Designing a nanobody against a bacterial glutaredoxin

The target is a glutaredoxin from Gammaproteobacteria, one of a family of small proteins that carry out thiol-disulfide exchange. The binder is a 120-residue nanobody, numbered sequentially along its chain rather than by an antibody scheme.

Target sequence: MKQYELFYFPSCPFCQFVLNELPAIDKQVSLKNIMDNFDYRNELMAGGGKTQVPCLKIINDDKTQWLYESQDIVDFLKAE

Starting nanobody: EVQLVESGGGLVQPGGSLRLSCAASGFTGTFNHMAWFRQAPGKEREFVAESYRGGPIYYGASVVGRFTMSRDDSKNTVYLQMNSLRAEDTAVYYCAAGVVRGGSVGMDYWGQGTLVTVSS

The two are predicted to dock like this:
């Protein structure tokens, strides 16, 4: 079963676009505010390779994918 | 090369005020996102304030009502007005900045920090 984690910060308009779409998507997406916890920013950089937000971390068993870009994230979650 | 340089730190008594500045050089555009963080000895880096251009300013719970962030985009400079300072505000204060890339924004640039000491 896949797990979804969204890395974001509140002032980011691209992050707000994704957040506003989540209620219509029937997936549980955990939220990681990189301003609230600097370890989330470090995790994003180490795993995804850049500090850009929004970014969706997709965990499937032992495999992790990192998906950037607000529209791509929404499209992906709707298609799952 | 892009550089962020903080200034305005120093020693101040409790209840006092300081104004920090962060000036950017080596960057020909305007940063979309600018932020202040702080790190006290033995503690994790803590969020203080952030501003995305054209949007509201967000503050950390420990400083809201006492600190005011402002931006001067024509000078690529951000300010932090710190009022009613307390001993727990003692920290190295860092400026951070980021630019938009596609449908995302980063936090790629960091200054070296300026020390603020609040002590009687």

The site includes a largely hydrophobic patch made by the target's F9, C12, P13, F14, I34 and M35. Nearby lie its S11, the loop from T51 to P54, the stretch from E69 to Q71, and a helix bearing F38 and R41. The nanobody approaches mainly through CDR3, helped by CDR1, CDR2 and the framework.

All structures and changes in binding described here are computed, not measured. Each round alters the parent, meaning the best design so far, and substitution positions always refer to the nanobody.

Round 1 changes D to E at position 108, in CDR3. This variant is predicted to bind far more avidly than the starting design, and it becomes the parent. Aspartate hydrogen-bonds to the target's T51, whereas the longer glutamate only grazes T51 and Q52. Next door, the binder's M107 gains contact with the target's I34 and gives up a backbone hydrogen bond to R41. Glutamate's own contacts do not explain the gain, which may come from the loop settling differently.

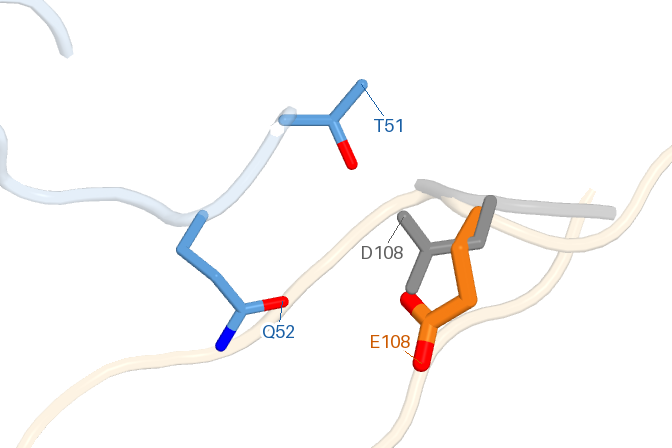
D to E at position 108, with the old side chain in gray, the new one in orange and the target's T51 and Q52 in blue. These views use one predicted model apiece and draw its polar contacts as dashes; a bond that most other predictions lack is treated as absent in the text.

Round 2 changes M to L at position 107, also in CDR3. The variant's predicted binding underperforms the parent's. Methionine lies against the target's I34 and M35, and its backbone hydrogen-bonds to T51. Leucine keeps M35 but loses I34, and the backbone bond switches to R41. In this setting, the flexible, unbranched methionine seems to reach the patch more easily.

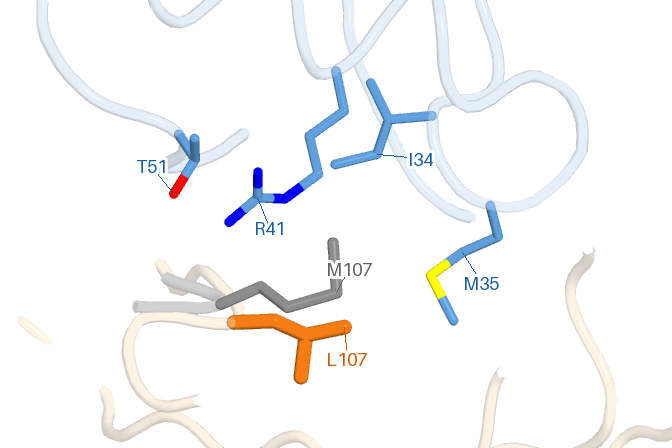
M to L at position 107, with the target's I34, M35, R41 and T51.

Round 3 changes G to L at position 103, in CDR3. With this substitution the binder is expected to bind better, so it is carried forward. Glycine offers only backbone hydrogen bonds, to the target's E69 and S70. Leucine still bonds to both and lays a side chain against F14, E69 and Q71, probably burying surface that glycine leaves open.

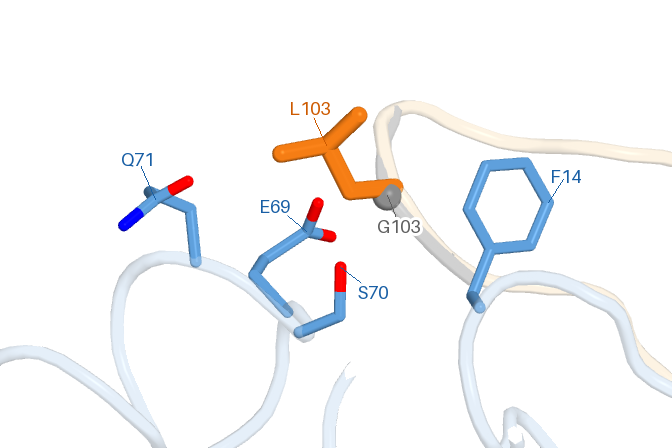
G to L at position 103, with the target's F14, E69, S70 and Q71.

Round 4 tries M to L at position 107 on the new parent. In silico, affinity declines steeply. Methionine here touches the target's F9 as well as I34 and M35, while leucine holds only M35 and again trades the T51 backbone bond for one to R41. Having more packing to lose may explain the heavier penalty.

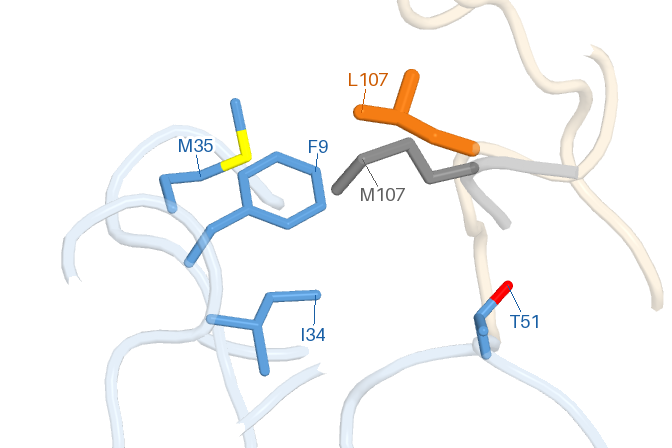
M to L at position 107, with the target's F9, I34, M35 and T51.

Round 5 changes V to L at position 105, in CDR3. The variant is expected to bind far less avidly than the parent. Both residues rest on the target's F9 and C12 and pair backbone to backbone with V53. However, the binder's M107 loses its hold on the target's I34 and T51, suggesting that the larger side chain displaces the neighboring loop.

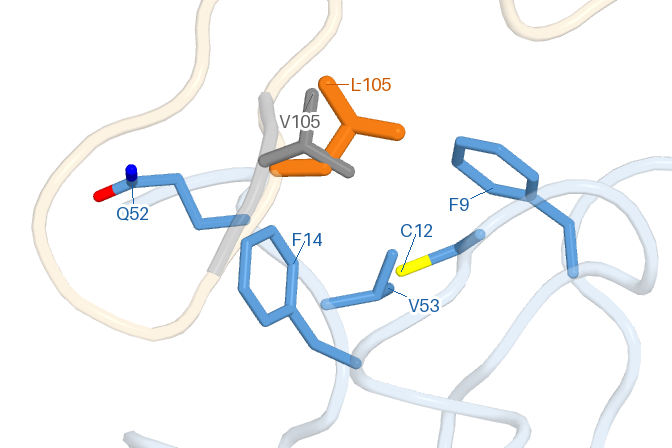
V to L at position 105, with the target's F9, C12, F14, Q52 and V53.

Round 6 combines H to I at position 33 in CDR1, L to G at position 103 and V to L at position 105. Modelled binding falls far short of the parent's. Isoleucine touches the target's F9 as histidine does, but glycine surrenders the packing against F14, E69 and Q71. Leucine keeps valine's contacts, while the binder's M107 slips as in round 5. The changes at 103 and 105 are each unfavorable in earlier comparisons, so isoleucine's effect cannot be read.

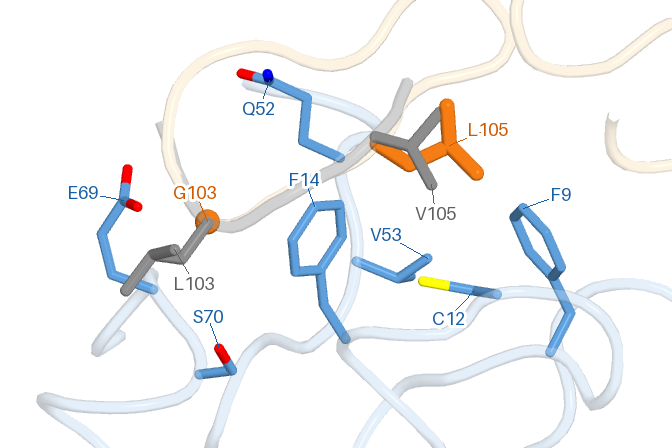
L to G at position 103 and V to L at position 105, with the target's F9, C12, F14, V53, E69 and S70.

Round 7 changes V to M at position 100, G to S at position 102 and S to D at position 104, all in CDR3. Together they are predicted to make binding much worse, and the variant cannot be placed reliably on the target. In the parent, valine leans on the target's F14, glycine skims F14 and E69, and serine hydrogen-bonds to Q52. Crowding or the added charge could be responsible, but no substitution can be singled out.

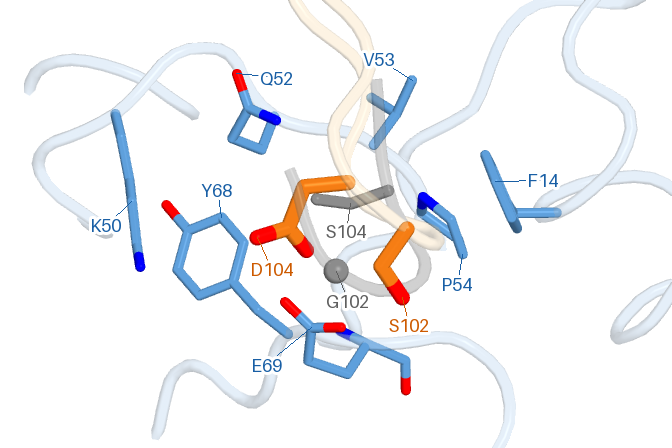
S to D at position 104 and G to S at position 102, laid onto the parent's pose near the target's F14, Q52 and E69.

Round 8 changes L to I at position 103. Computed affinity drops sharply. Isoleucine reaches the same target residues, F14, E69 and Q71, but the backbone pairing with S70 disappears and the binder's M107 leaves the target's I34. Isoleucine branches right beside the backbone, which may disfavor a loop shape that both glycine and leucine allow.

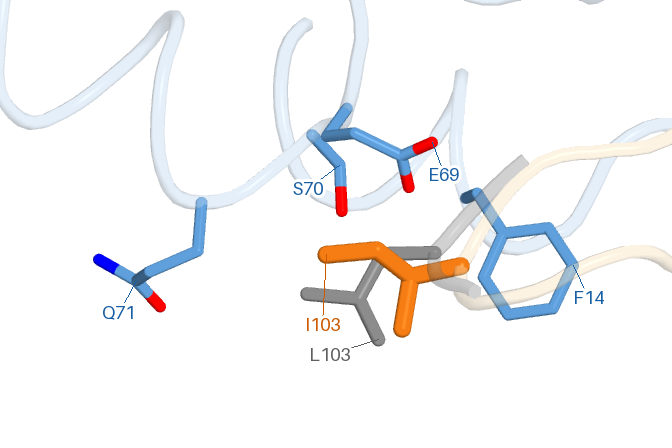
L to I at position 103, with the target's F14, E69, S70 and Q71.

Round 9 changes H to D at position 33. The variant is predicted to bind less avidly than the parent. Aspartate still meets the target's F9, but the binder's M107 loses its contacts with I34 and T51. A small, charged group is plausibly a poorer partner for phenylalanine than histidine's ring.

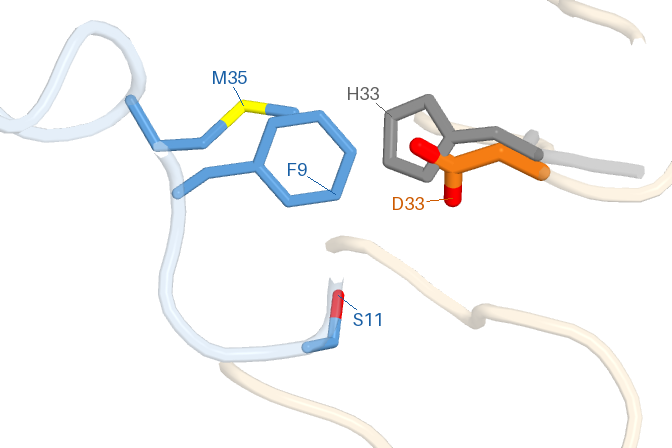
H to D at position 33, with the target's F9, S11 and M35.

Round 10 changes V to A at position 105. Its predicted binding badly underperforms the parent's. The backbone bond to the target's V53 survives, but contact with F9 and C12 does not, and the binder's M107 loses I34. Alanine appears too small to fill the space.

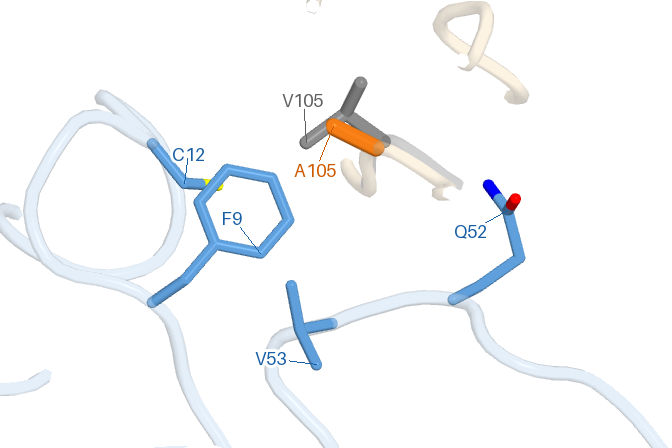
V to A at position 105, with the target's F9, C12, Q52 and V53.

Round 11 changes V to Q at position 105. The binder is expected to bind far worse, and no trustworthy arrangement of the complex emerges. With no new contacts to inspect, one can only infer that a long, polar side chain is ill suited to valine's place against the target's F9 and C12.

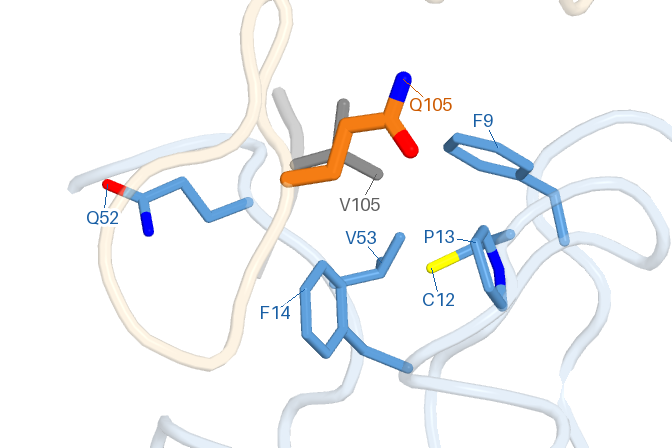
V to Q at position 105, laid onto the parent's pose near the target's F9, C12, F14 and V53.

Round 12 changes V to I at position 105. In silico, affinity declines, though less than with leucine. Isoleucine preserves the contacts with the target's F9, C12 and V53, so these do not account for the loss. Sharing valine's branching may help, while the extra carbon may still be too much.

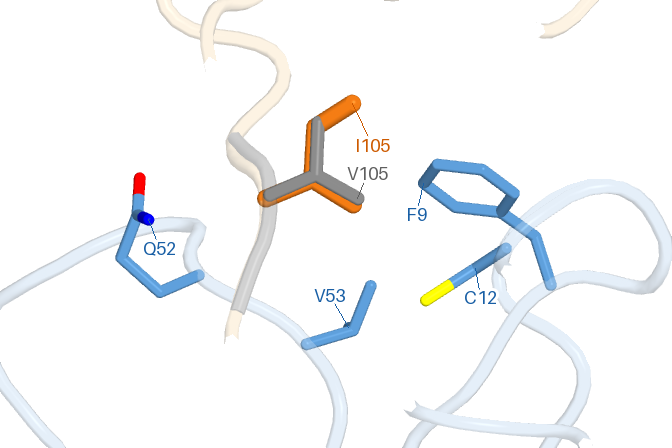
V to I at position 105, with the target's F9, C12, Q52 and V53.

Round 13 combines V to F at position 100, L to E at position 103 and V to D at position 105. The variant is predicted to bind far less avidly, and its position on the target is uncertain. A bulky ring replaces the valine beside the target's F14, and acids replace the side chains that meet F9, C12 and E69. Burying charge and repelling E69 could both be costly, but the effects cannot be separated.

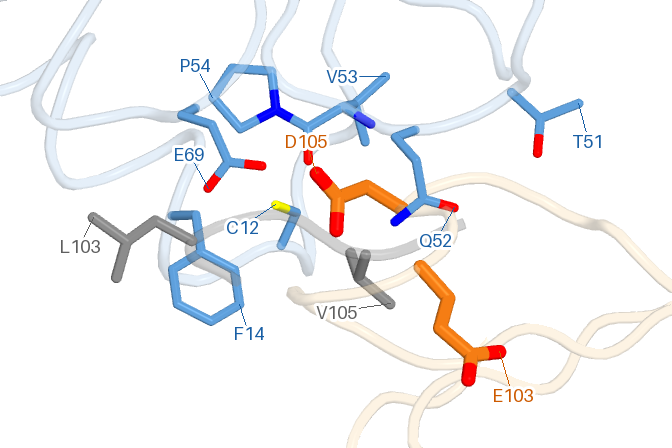
V to D at position 105 and L to E at position 103, laid onto the parent's pose near the target's C12, F14, V53 and E69.

Round 14 changes H to F at position 33. Modelled binding parallels that of the parent, which stays in place. Phenylalanine keeps the contact with the target's F9 and adds M35. A ring seems to suit this spot, though the extra contact brings no clear benefit.

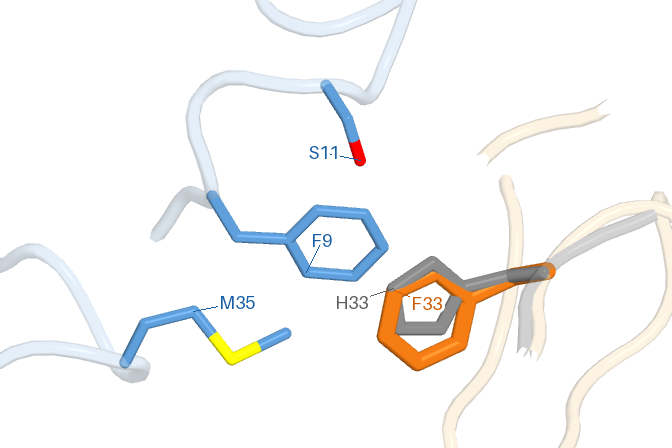
H to F at position 33, with the target's F9, S11 and M35.

Round 15 changes R to P at position 101, in CDR3. This is predicted to make binding much worse, with no dependable pose for the variant. Arginine rests against the target's Q52 in the parent. Proline removes that long side chain and restricts the backbone, possibly distorting the loop.

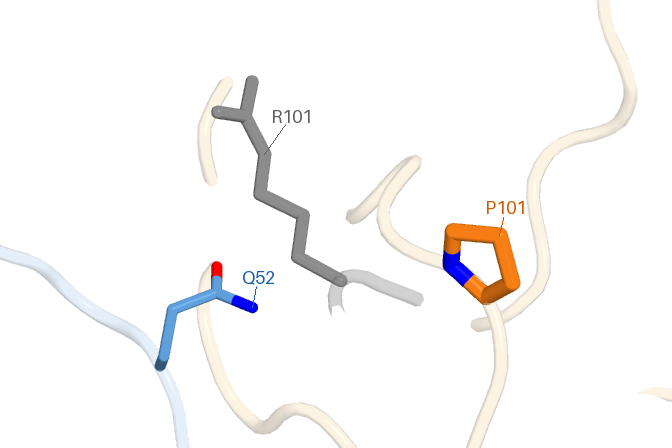
R to P at position 101, laid onto the parent's pose near the target's Q52.

Round 16 combines H to W at position 33, Y to H at position 58 in CDR2 and M to L at position 107. Computed affinity improves, and this variant becomes the parent. Tryptophan extends from the target's F9 to M35, and histidine hydrogen-bonds to S11 where tyrosine simply rests against it. Leucine leaves M35 but holds F9 and I34, with backbone bonds to both R41 and T51. The binder's V105 also reaches the target's F14.

Leucine alone is unfavorable in rounds 2 and 4, so its surroundings evidently matter. Perhaps tryptophan covers M35 and lets leucine settle toward F9 and I34, but the credit belongs to the combination.

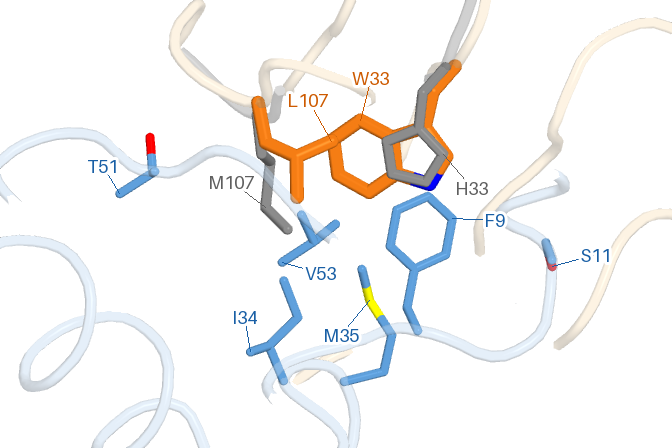
M to L at position 107 and H to W at position 33, with the target's F9, S11, I34, M35 and T51.

Round 17 changes Y to K at position 52, in CDR2. The variant is expected to bind far less avidly than the parent. Tyrosine covers the target's S11 and P13, whereas lysine makes only a hydrogen bond to the S11 backbone. The binder's H58 also loses its bond to S11, and W33 shifts from M35 to P13. The new bond apparently cannot replace a flat ring against proline.

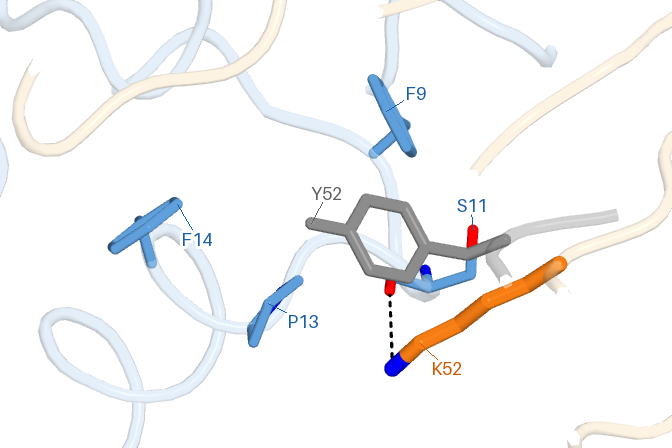
Y to K at position 52, with the target's F9, S11, P13 and F14.

Round 18 changes L to D at position 107. Predicted binding falls well below the parent's. Aspartate abandons the packing against the target's F9 and I34 and the backbone bonds to R41 and T51, merely brushing Q52. The binder's E108 gains a salt bridge to the target's R41, but this seems too little to offset losing a hydrophobic anchor.

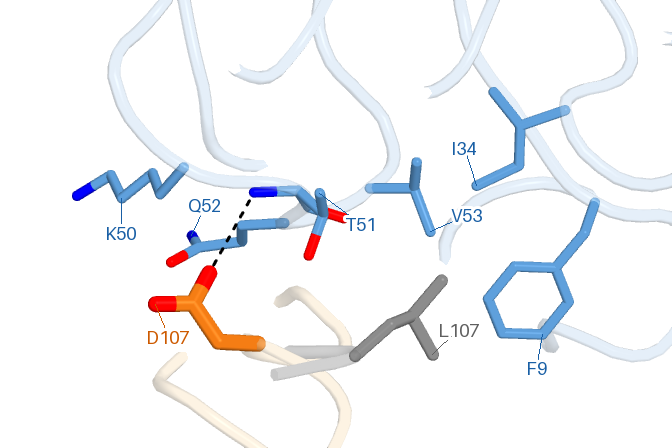
L to D at position 107, with the target's F9, I34, T51 and Q52.

The best design is the round 16 variant, which carries W33, H58, L103, L107 and E108. It is predicted to bind far better than the starting nanobody, and its interface is modelled with confidence.

Final nanobody: EVQLVESGGGLVQPGGSLRLSCAASGFTGTFNWMAWFRQAPGKEREFVAESYRGGPIHYGASVVGRFTMSRDDSKNTVYLQMNSLRAEDTAVYYCAAGVVRGLSVGLEYWGQGTLVTVSS

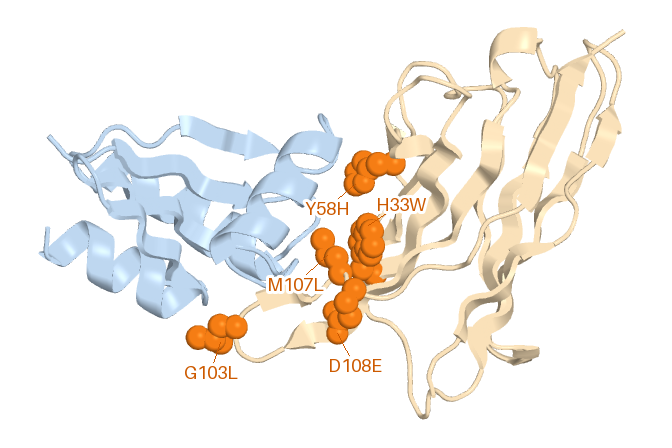
The whole final complex, with the target in pale blue, the binder in pale orange and the side chains that differ from the start as orange spheres.

For this target, the predictions favor a closely fitted, hydrophobic CDR3 whose backbone pairs with the target's T51, V53 and S70. Position 105 wants valine against the target's F9 and C12, as every smaller, larger or polar replacement tried fares worse. Position 103 prefers leucine beside the target's F14. Position 107 needs a nonpolar side chain reaching F9 and I34, either methionine or, in the company of the binder's W33 and H58, leucine. Glutamate is favored over aspartate at 108, although it makes little direct contact.

Outside CDR3, the predictions favor a ring at position 33 against the target's F9, and tyrosine at 52 over S11 and P13. The binder's E50 and H58 hydrogen-bond to S11, and its framework covers the target's M35 and F38, though neither role is tested alone. The things to avoid are charge at the hydrophobic contacts, isoleucine at 103, proline at 101, and changes that cost CDR3 its backbone hydrogen bonds.